Side-chain swaps in a minibinder against a DUF3221 domain protein

The target is a DUF3221 domain-containing protein from Bacteroidales.

Target sequence: MKRILLPVVCCLLLAGCSSSGNRSSKGTVVDANMNTVMIVDAAGDTLSFSTVDADRSGLDGLMIGDIVEVSYAGEYVPGIAAVKLSSAE

Starting binder sequence: SEERRRRREVARELSRRLWRLYEEVRGGGADEEEYERVSNEIRRLVEEALRAIPGAEELRAELRAVEAEPDFRERLAGYFDVANEVVRRLLQ

Predicted starting complex, target first:
């Protein structure tokens, strides 16, 4: 039963994530400038974030092709403010 | 290809430098002198990177247009915009 195994794995992973209340998305950067970033995630969805107020300490530069993790508070909407950017390579 | 790898490395170095320069100015404490210092550094980096892009006359024209902007805040924003375009072009 493949479906049953996926929920168990997710629960174990969530134990670490529940401490902050933030959500995160991981993807490949397809566009970026001084104050925005767009990524494509594993599902093929394009997500866009404002980086104006983001903690950038987890990265050393940002360019197209980078694999990054973007954390944000609340439910994703296009242009939501990123809380933190980090390398996800 | 080796050319693609070299262009990607130039783009990487430029992106790192832009990232650090942006941090110097986004904190809200920078004065006009700091804006001018950062603008001058971005111009230098862009001019250096453009040597790796043959036939980049449109980007050179954009750089000259930014240099002519009299408002130092708008000029700095313009330098970042041109620099990001150079990164994109290098990665094509």
């Amino acid at each position: 039963m493949k479906r049953i195994l996926l929920p168990v794995v997710c629960c174990l992973l969530l134990a670490g994530c529940s401490s902050s209340g933030n959500r995160s998305s991981k993807g490949t950067v397809v566009d970026a400038n001084m104050n925005t970033v767009m990524i494509v995630d594993a599902a093929g969805d394009t997500l866009s974030f404002s980086t104006v107020d983001a903690d950038r300490s987890g990265l050393d530069g940002l360019m197209i092709g980078d694999i990054v993790e973007v954390s944000y508070a609340g439910e994703y909407v296009p242009g939501i403010a990123a809380v933190k950017l980090s390398s996800a390579e | 290809s080796e050319e693609r790898r070299r262009r990607r490395e130039v783009a990487r170095e430029l992106s790192r430098r832009l990232w650090r320069l942006y941090e110097e100015v986004r904190g809200g404490g920078a004065d006009e002198e700091e804006y001018e210092r950062v603008s001058n550094e971005i111009r230098r980096l862009v001019e250096e990177a453009l040597r790796a892009i043959p036939g980049a006359e449109e980007l050179r024209a954009e750089l000259r247009a930014v240099e002519a902007e009299p408002d130092f805040r708008e000029r700095l924003a313009g330098y970042f915009d041109v620099a990001n375009e150079v990164v994109r072009r290098l990665l094509q």

All structures and outcomes here are computed rather than measured, with each effect derived by comparing predicted interfaces.

The first variant, R16N in the binder's first helix, brings no change in predicted binding. R16 lies against target D60 and forms a salt bridge with it, whereas the shorter, neutral asparagine only grazes D60 and G61. Binder W19 gains contact with D60 and a hydrogen bond to the backbone of target L59, which may make up for the lost charge pair. The starting design stays.

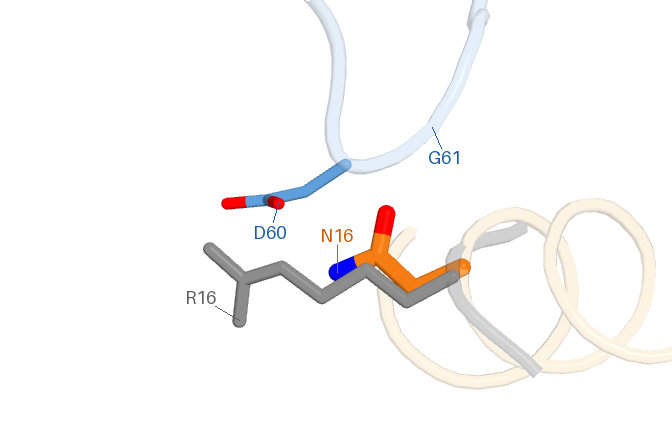
R16N near target D60 and G61, with the old side chain in gray, the new one in orange and target residues in blue. These views use one predicted model apiece and draw its polar contacts as dashes; a bond that most other predictions lack is treated as absent in the text.

Y22F, further along that helix, renders the binder neither more nor less potent in the prediction. Removing the hydroxyl removes a hydrogen bond to the backbone of target M34, but the ring still rests on M34 and R56. The ring therefore seems to be the useful part. The swap is not kept.

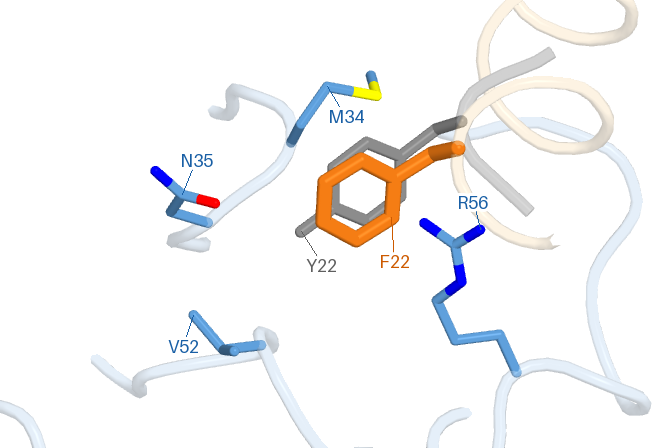
Y22F with target M34, N35, V52 and R56.

Once L91Q is made, near the end of the fourth helix, the binder is predicted to bind more tightly. Leucine offers only nonpolar contact with target M63. Glutamine keeps that contact and adds a hydrogen bond from its amide to the backbone of target I64, a likely source of the gain. Binder W19 also picks up target M34, while binder R26 loses its packing against target R56. This variant becomes the best design so far.

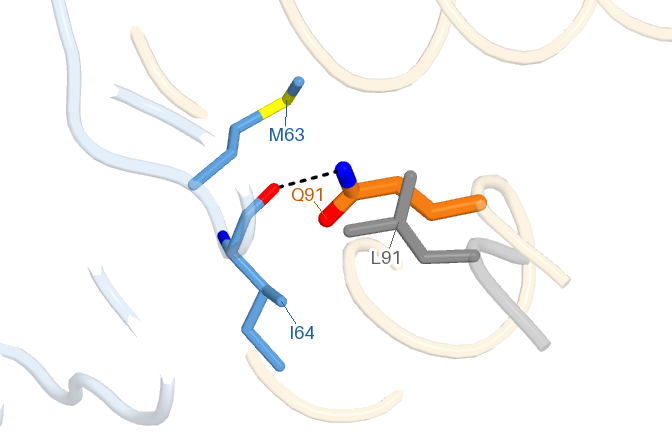
L91Q beside target M63 and I64.

The model says R88K, one turn earlier in the fourth helix, strengthens the interface. In the best design so far, R88 pairs with target D31, hydrogen-bonds to the backbone of A32 and touches I64. Lysine retains only the salt bridge, but binder N84 now bonds to the A32 backbone. The slimmer cation may let its neighbors settle better, though the contacts do not clearly explain the gain. K88 is carried forward with Q91.

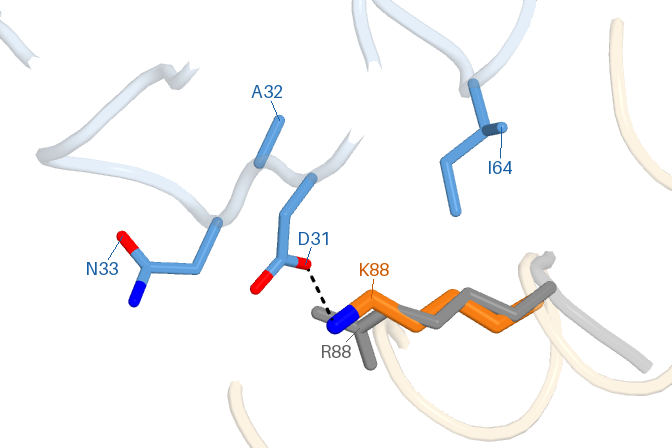
R88K with target D31, A32, N33 and I64.

Should Q91K be adopted, the target is expected to be held far more weakly. Glutamine supplies contact with target M63 and the bond to the I64 backbone. With lysine, the model cannot place the binder reliably, so there are no new contacts to interpret. A charged tip may be a poor substitute for a neutral amide beside these hydrophobic residues. Q91 stays.

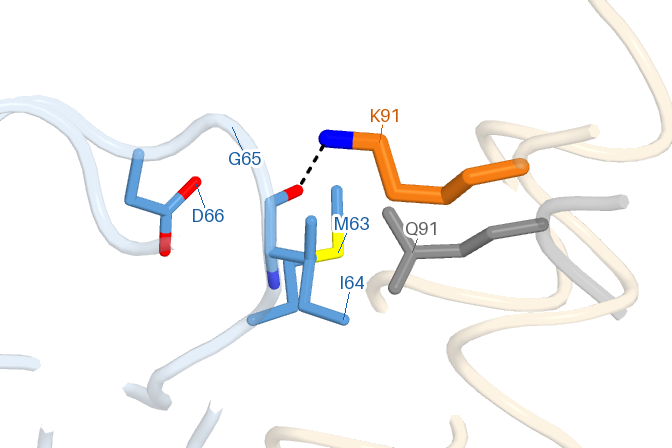
Q91K with target M63, I64, G65 and D66.

The next variant, R12Y in the first helix, is a large predicted regression from the best design so far. Arginine does two jobs here, lying along target M63 while its charged end pairs with target D66. Tyrosine still meets the methionine but cannot form the salt bridge, which suggests that the charge matters. The swap is dropped.

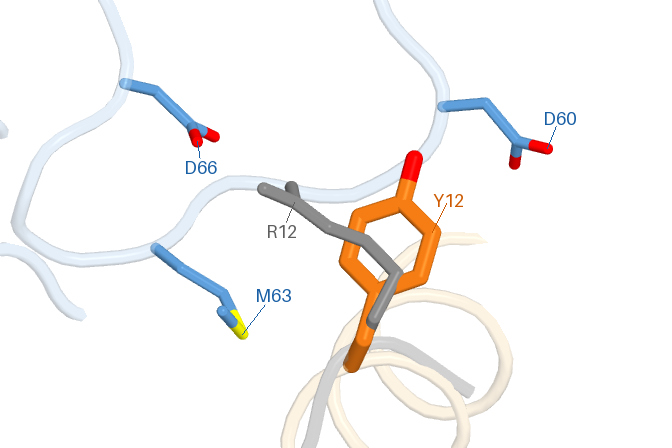
R12Y with target D60, M63 and D66.

S15G and R26Y together render the binder much less potent in the prediction. S15, in the first helix, touches target M63 and hydrogen-bonds to the backbone of L62. R26, in the loop that follows, bonds to the backbones of target V52 and A54. Neither replacement keeps a stable contact with the target. Glycine also tends to destabilize helices, but this variant cannot separate the two effects, and both swaps are discarded.

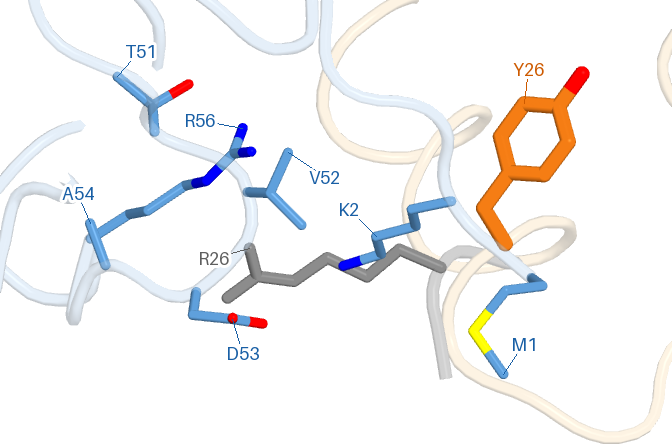
R26Y with target residues including T51, V52, D53, A54 and R56.

Once R12L and S15Y are both made in the first helix, the binder is predicted to bind far more loosely. L12 keeps contact with target M63 but gives up the D66 salt bridge. Y15 trades serine's backbone bond for one to target R56 and spreads over M34, G61, L62 and M63, while binder W19 loses target L59 and G61. The big ring may crowd the tryptophan, the missing charge may hurt, or both. A residue with more contacts does not guarantee a better interface, and neither swap is kept.

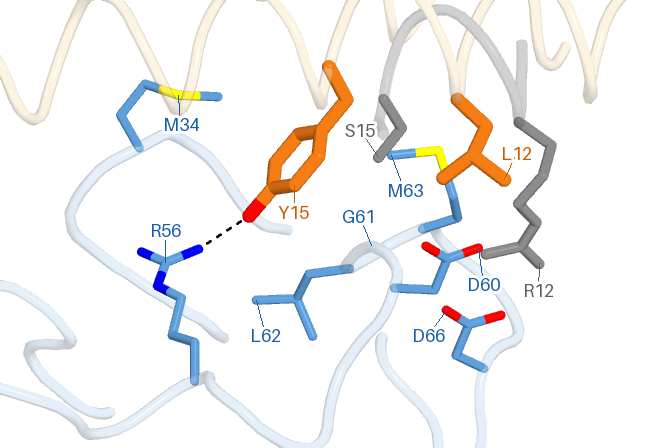
S15Y and R12L with target M34, R56, D60, G61, L62, M63 and D66.

The model says A11I, also in the first helix, greatly weakens the interface. Alanine and isoleucine both touch target M63, but with isoleucine present, binder S15 and V87 lose M63 and binder L18 loses target M34. The larger, branched side chain probably acts as a wedge that holds its neighbors off the target. Alanine stays.

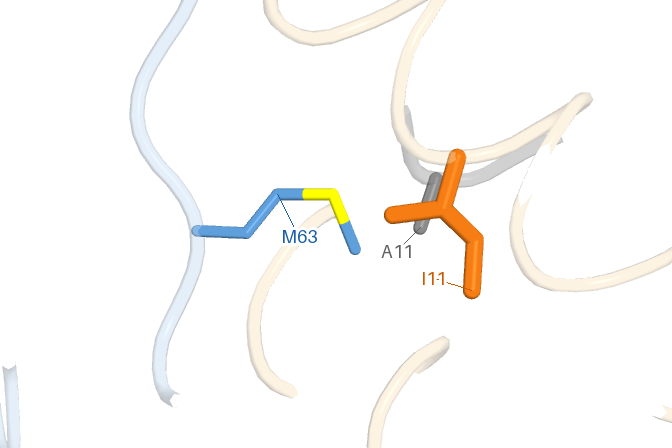
A11I next to target M63.

Should the loop swap R26F be adopted, the target is predicted to be held about equally tightly. Phenylalanine has no lasting target contact, so the bonds to the backbones of target V52 and A54 disappear. So does a positive charge close to target R56, and binder W19 gains a bond to the R56 backbone. These effects may cancel. The result casts suspicion on S15G in the earlier pair, although that variant had tyrosine at position 26. R26 is retained.

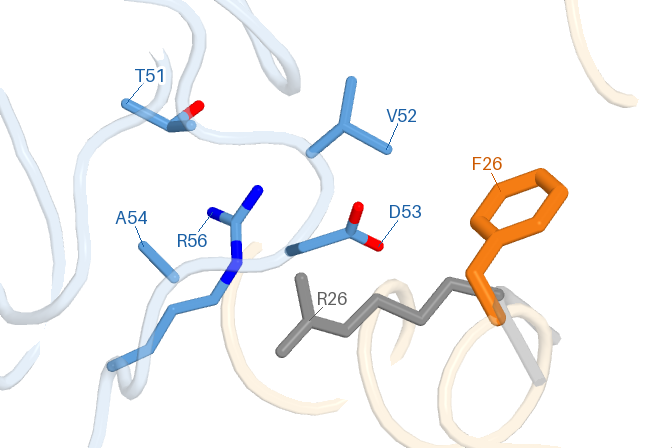
R26F with target T51, V52, D53, A54 and R56.

The variant with L18R, in the first helix, shows a large drop in predicted binding. Leucine sits against target M34, one nonpolar side chain on another. Arginine abandons that contact and hydrogen-bonds to the backbone of target A32, while binder Y22 gains a bond to target N35. The new polar contacts apparently do not repay the cost of putting a charge at a hydrophobic spot. L18 stays.

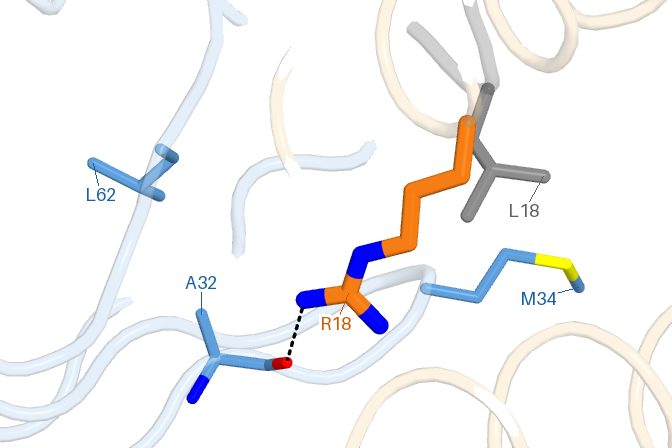
L18R with target A32, M34 and L62.

R16Y in the first helix and N84V in the fourth render the binder far less potent in the prediction. R16 supplies the salt bridge to target D60, and N84 touches target N33 and bonds to the A32 backbone. The variant yields no trustworthy binding geometry. Since R16N was tolerated earlier, losing that charge alone is an unlikely explanation, but tyrosine's bulk and valine's nonpolar branching cannot be told apart as causes. Both swaps are dropped.

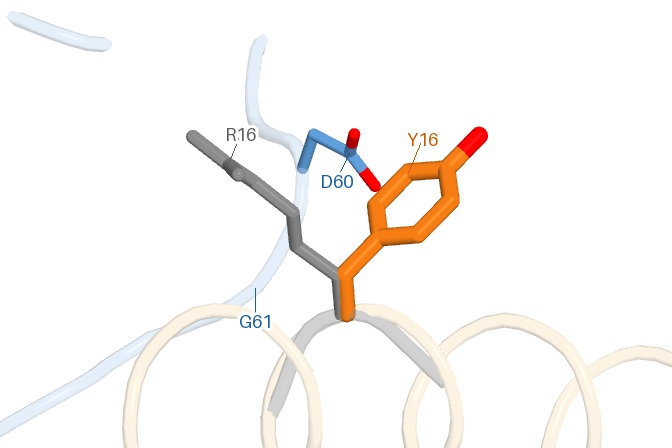
R16Y near target D60 and G61, with the variant laid onto the earlier design's pose.

Once V87F is placed in the fourth helix, the binder is expected to bind much more loosely. Phenylalanine touches target M63 as valine does, but the surrounding contacts shift. Binder R8 gains target M63 and I64, while binder S15, R20 and Y22 lose contacts with target M63, D60 and R56, respectively. As with A11I, extra bulk beside M63 seems to disturb the fit of the first helix. Valine stays.

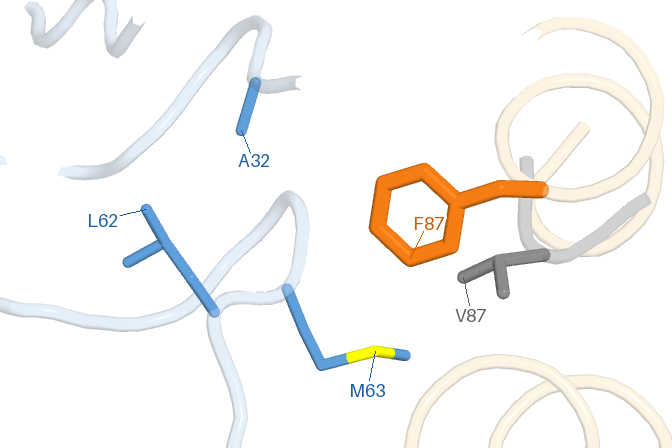
V87F with target A32, L62 and M63.

The model says Q91L, which restores the starting residue, weakens the interface. Contact with target M63 survives, but leucine cannot hydrogen-bond to the I64 backbone. Having now been tested in both directions, this swap supports the inference that glutamine's amide is what helps. Q91 remains.

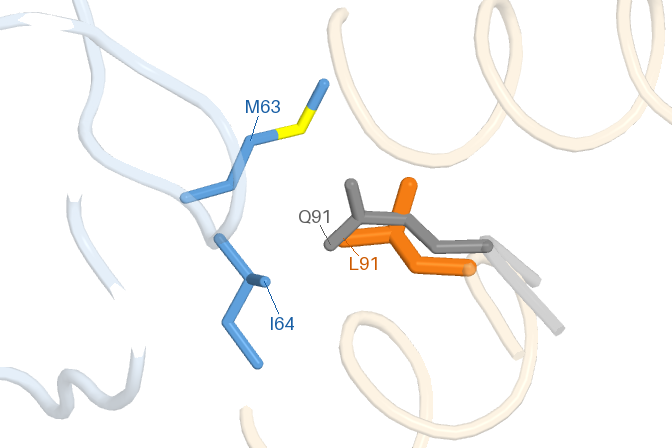
Q91L beside target M63 and I64.

Should S15V and I42V be adopted together, the target is predicted to be held more tightly. V15 gives up serine's bond to the backbone of target L62 and instead nestles against G61 and M63. Binder R8 gains contact with M63, a bond to the I64 backbone and a salt bridge with D66, although binder R20 and V87 each lose a contact. Position 42, in the second helix, stays clear of the target with either residue. A snugger nonpolar fit at 15 is plausible, but an indirect effect of I42V cannot be excluded. Both swaps enter the best design so far.

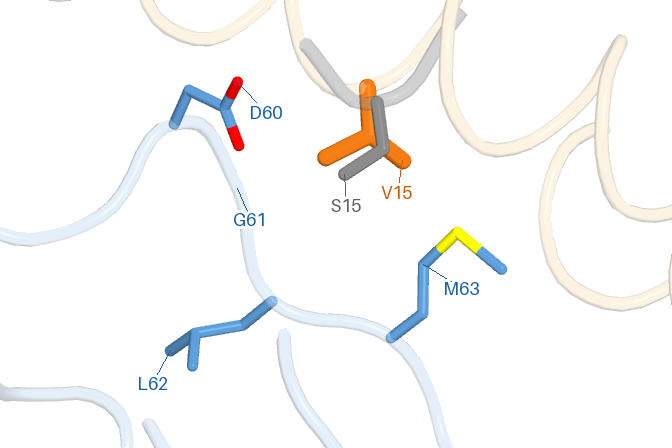
S15V with target D60, G61, L62 and M63.

The next variant, N84S in the fourth helix, is a predicted improvement on the best design so far. By this stage N84 no longer bonds to the backbone of target A32 and simply touches N33. Serine preserves that contact, and binder V87 regains target M63. The smaller polar side chain may let the helix sit closer to the target. S84 is carried forward.

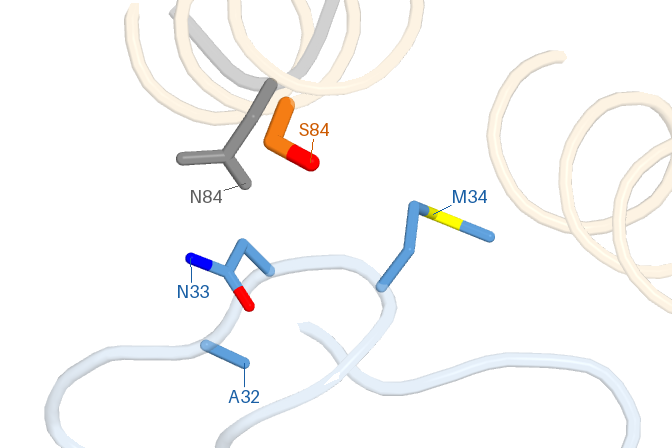
N84S with target A32, N33 and M34.

E33A and E58D, in the binder's second and third helices, leave its predicted potency about the same. Neither position engages the target before or after the change, so removing one carboxylate and shortening another side chain presumably has little bearing on the interface. The swaps are not kept.

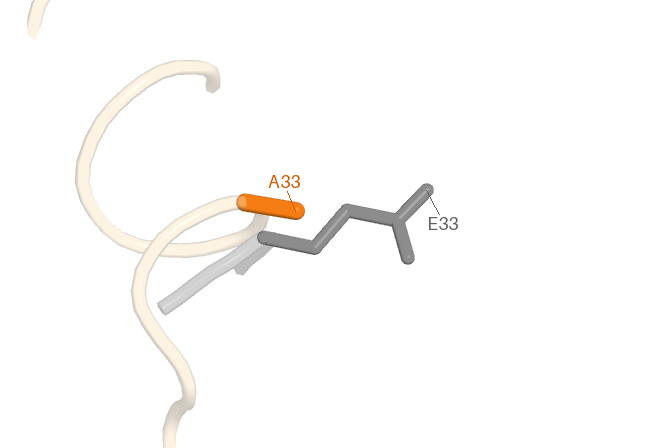
Binder swap E33A, with no target residue close enough to be drawn.

Once F72P is introduced in the fourth helix, the binder is predicted to bind as before. Neither residue makes a sustained contact with the target. Proline often breaks helices, but it is better tolerated near a helix's beginning, which may be the case here. F72 stays.

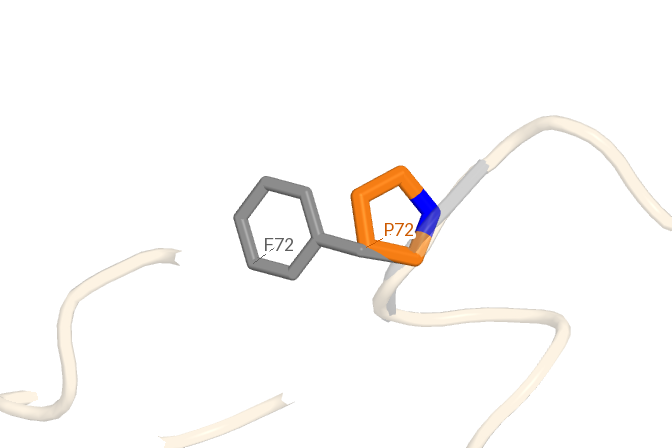
F72P, with no target residue near enough to be drawn.

The model says R26K, in the loop after the first helix, leaves the interface about as strong. Lysine keeps the bond to the backbone of target V52, loses the one to A54 and still places a positive charge near target R56. Together with R26F, this suggests that the loop's hydrogen bonds bring little net benefit. R26 stays.

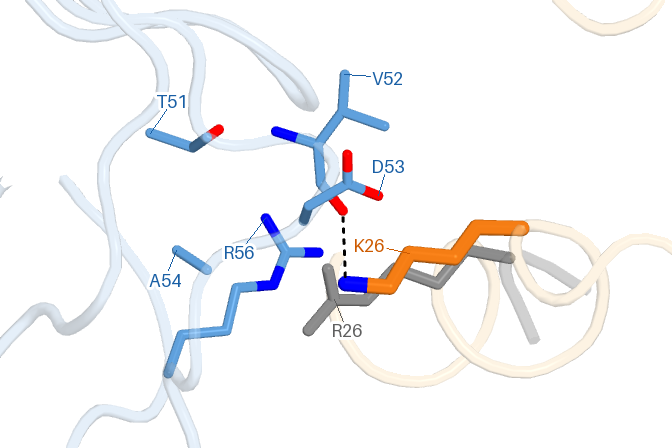
R26K with target T51, V52, D53, A54 and R56.

The best design overall is the one reached with N84S. It carries S15V, I42V, N84S, R88K and L91Q, its modelled interface is a confident one, and it is predicted to bind far better than the starting design.

Final binder sequence: SEERRRRREVARELVRRLWRLYEEVRGGGADEEEYERVSNEVRRLVEEALRAIPGAEELRAELRAVEAEPDFRERLAGYFDVASEVVKRLQQ

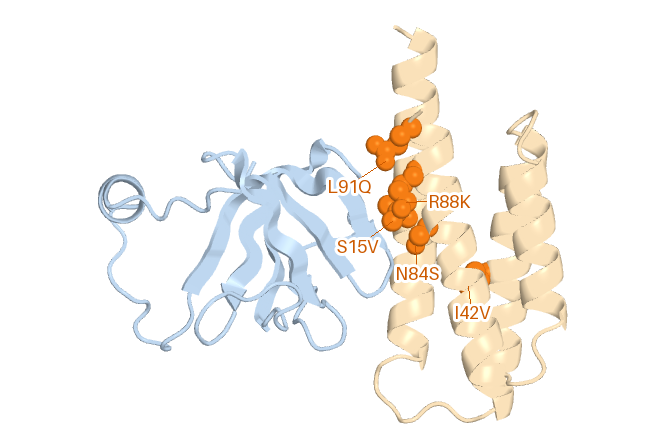
The final complex, with the target in pale blue, the binder in pale orange and the side chains that differ from the start as orange spheres.

The predictions favor a binder whose first and fourth helices fit closely around two target methionines. Target M63 is surrounded by binder R8, A11, R12, V15, V87 and Q91, and this site appears to have little spare room. Alanine suits position 11 and valine suits 87, with larger replacements faring much worse. Valine also looks suitable at 15, where glycine and tyrosine appear only in much poorer variants, though each was tested alongside another swap. Target M34 is met by binder L18, W19, Y22 and F80, with W19 also covering the target loop from R56 to L62. Here the predictions favor a nonpolar residue at 18 and accept either tyrosine or phenylalanine at 22.

Around these patches, the favored polar contacts are specific: arginine at binder position 12 for target D66, lysine at 88 for target D31, a small serine at 84 beside target N33, and glutamine at 91 for the backbone of target I64. Binder R8 and E23 add salt bridges to target D66 and R56, but neither was varied. Position 16 tolerates asparagine, position 26 tolerates lysine or phenylalanine, and the swaps at binder positions 33, 58 and 72 make little difference. The changes the predictions most clearly disfavor are added bulk at 11 or 87, a positive charge at 18 or 91, and giving up the arginine that reaches target D66 from position 12.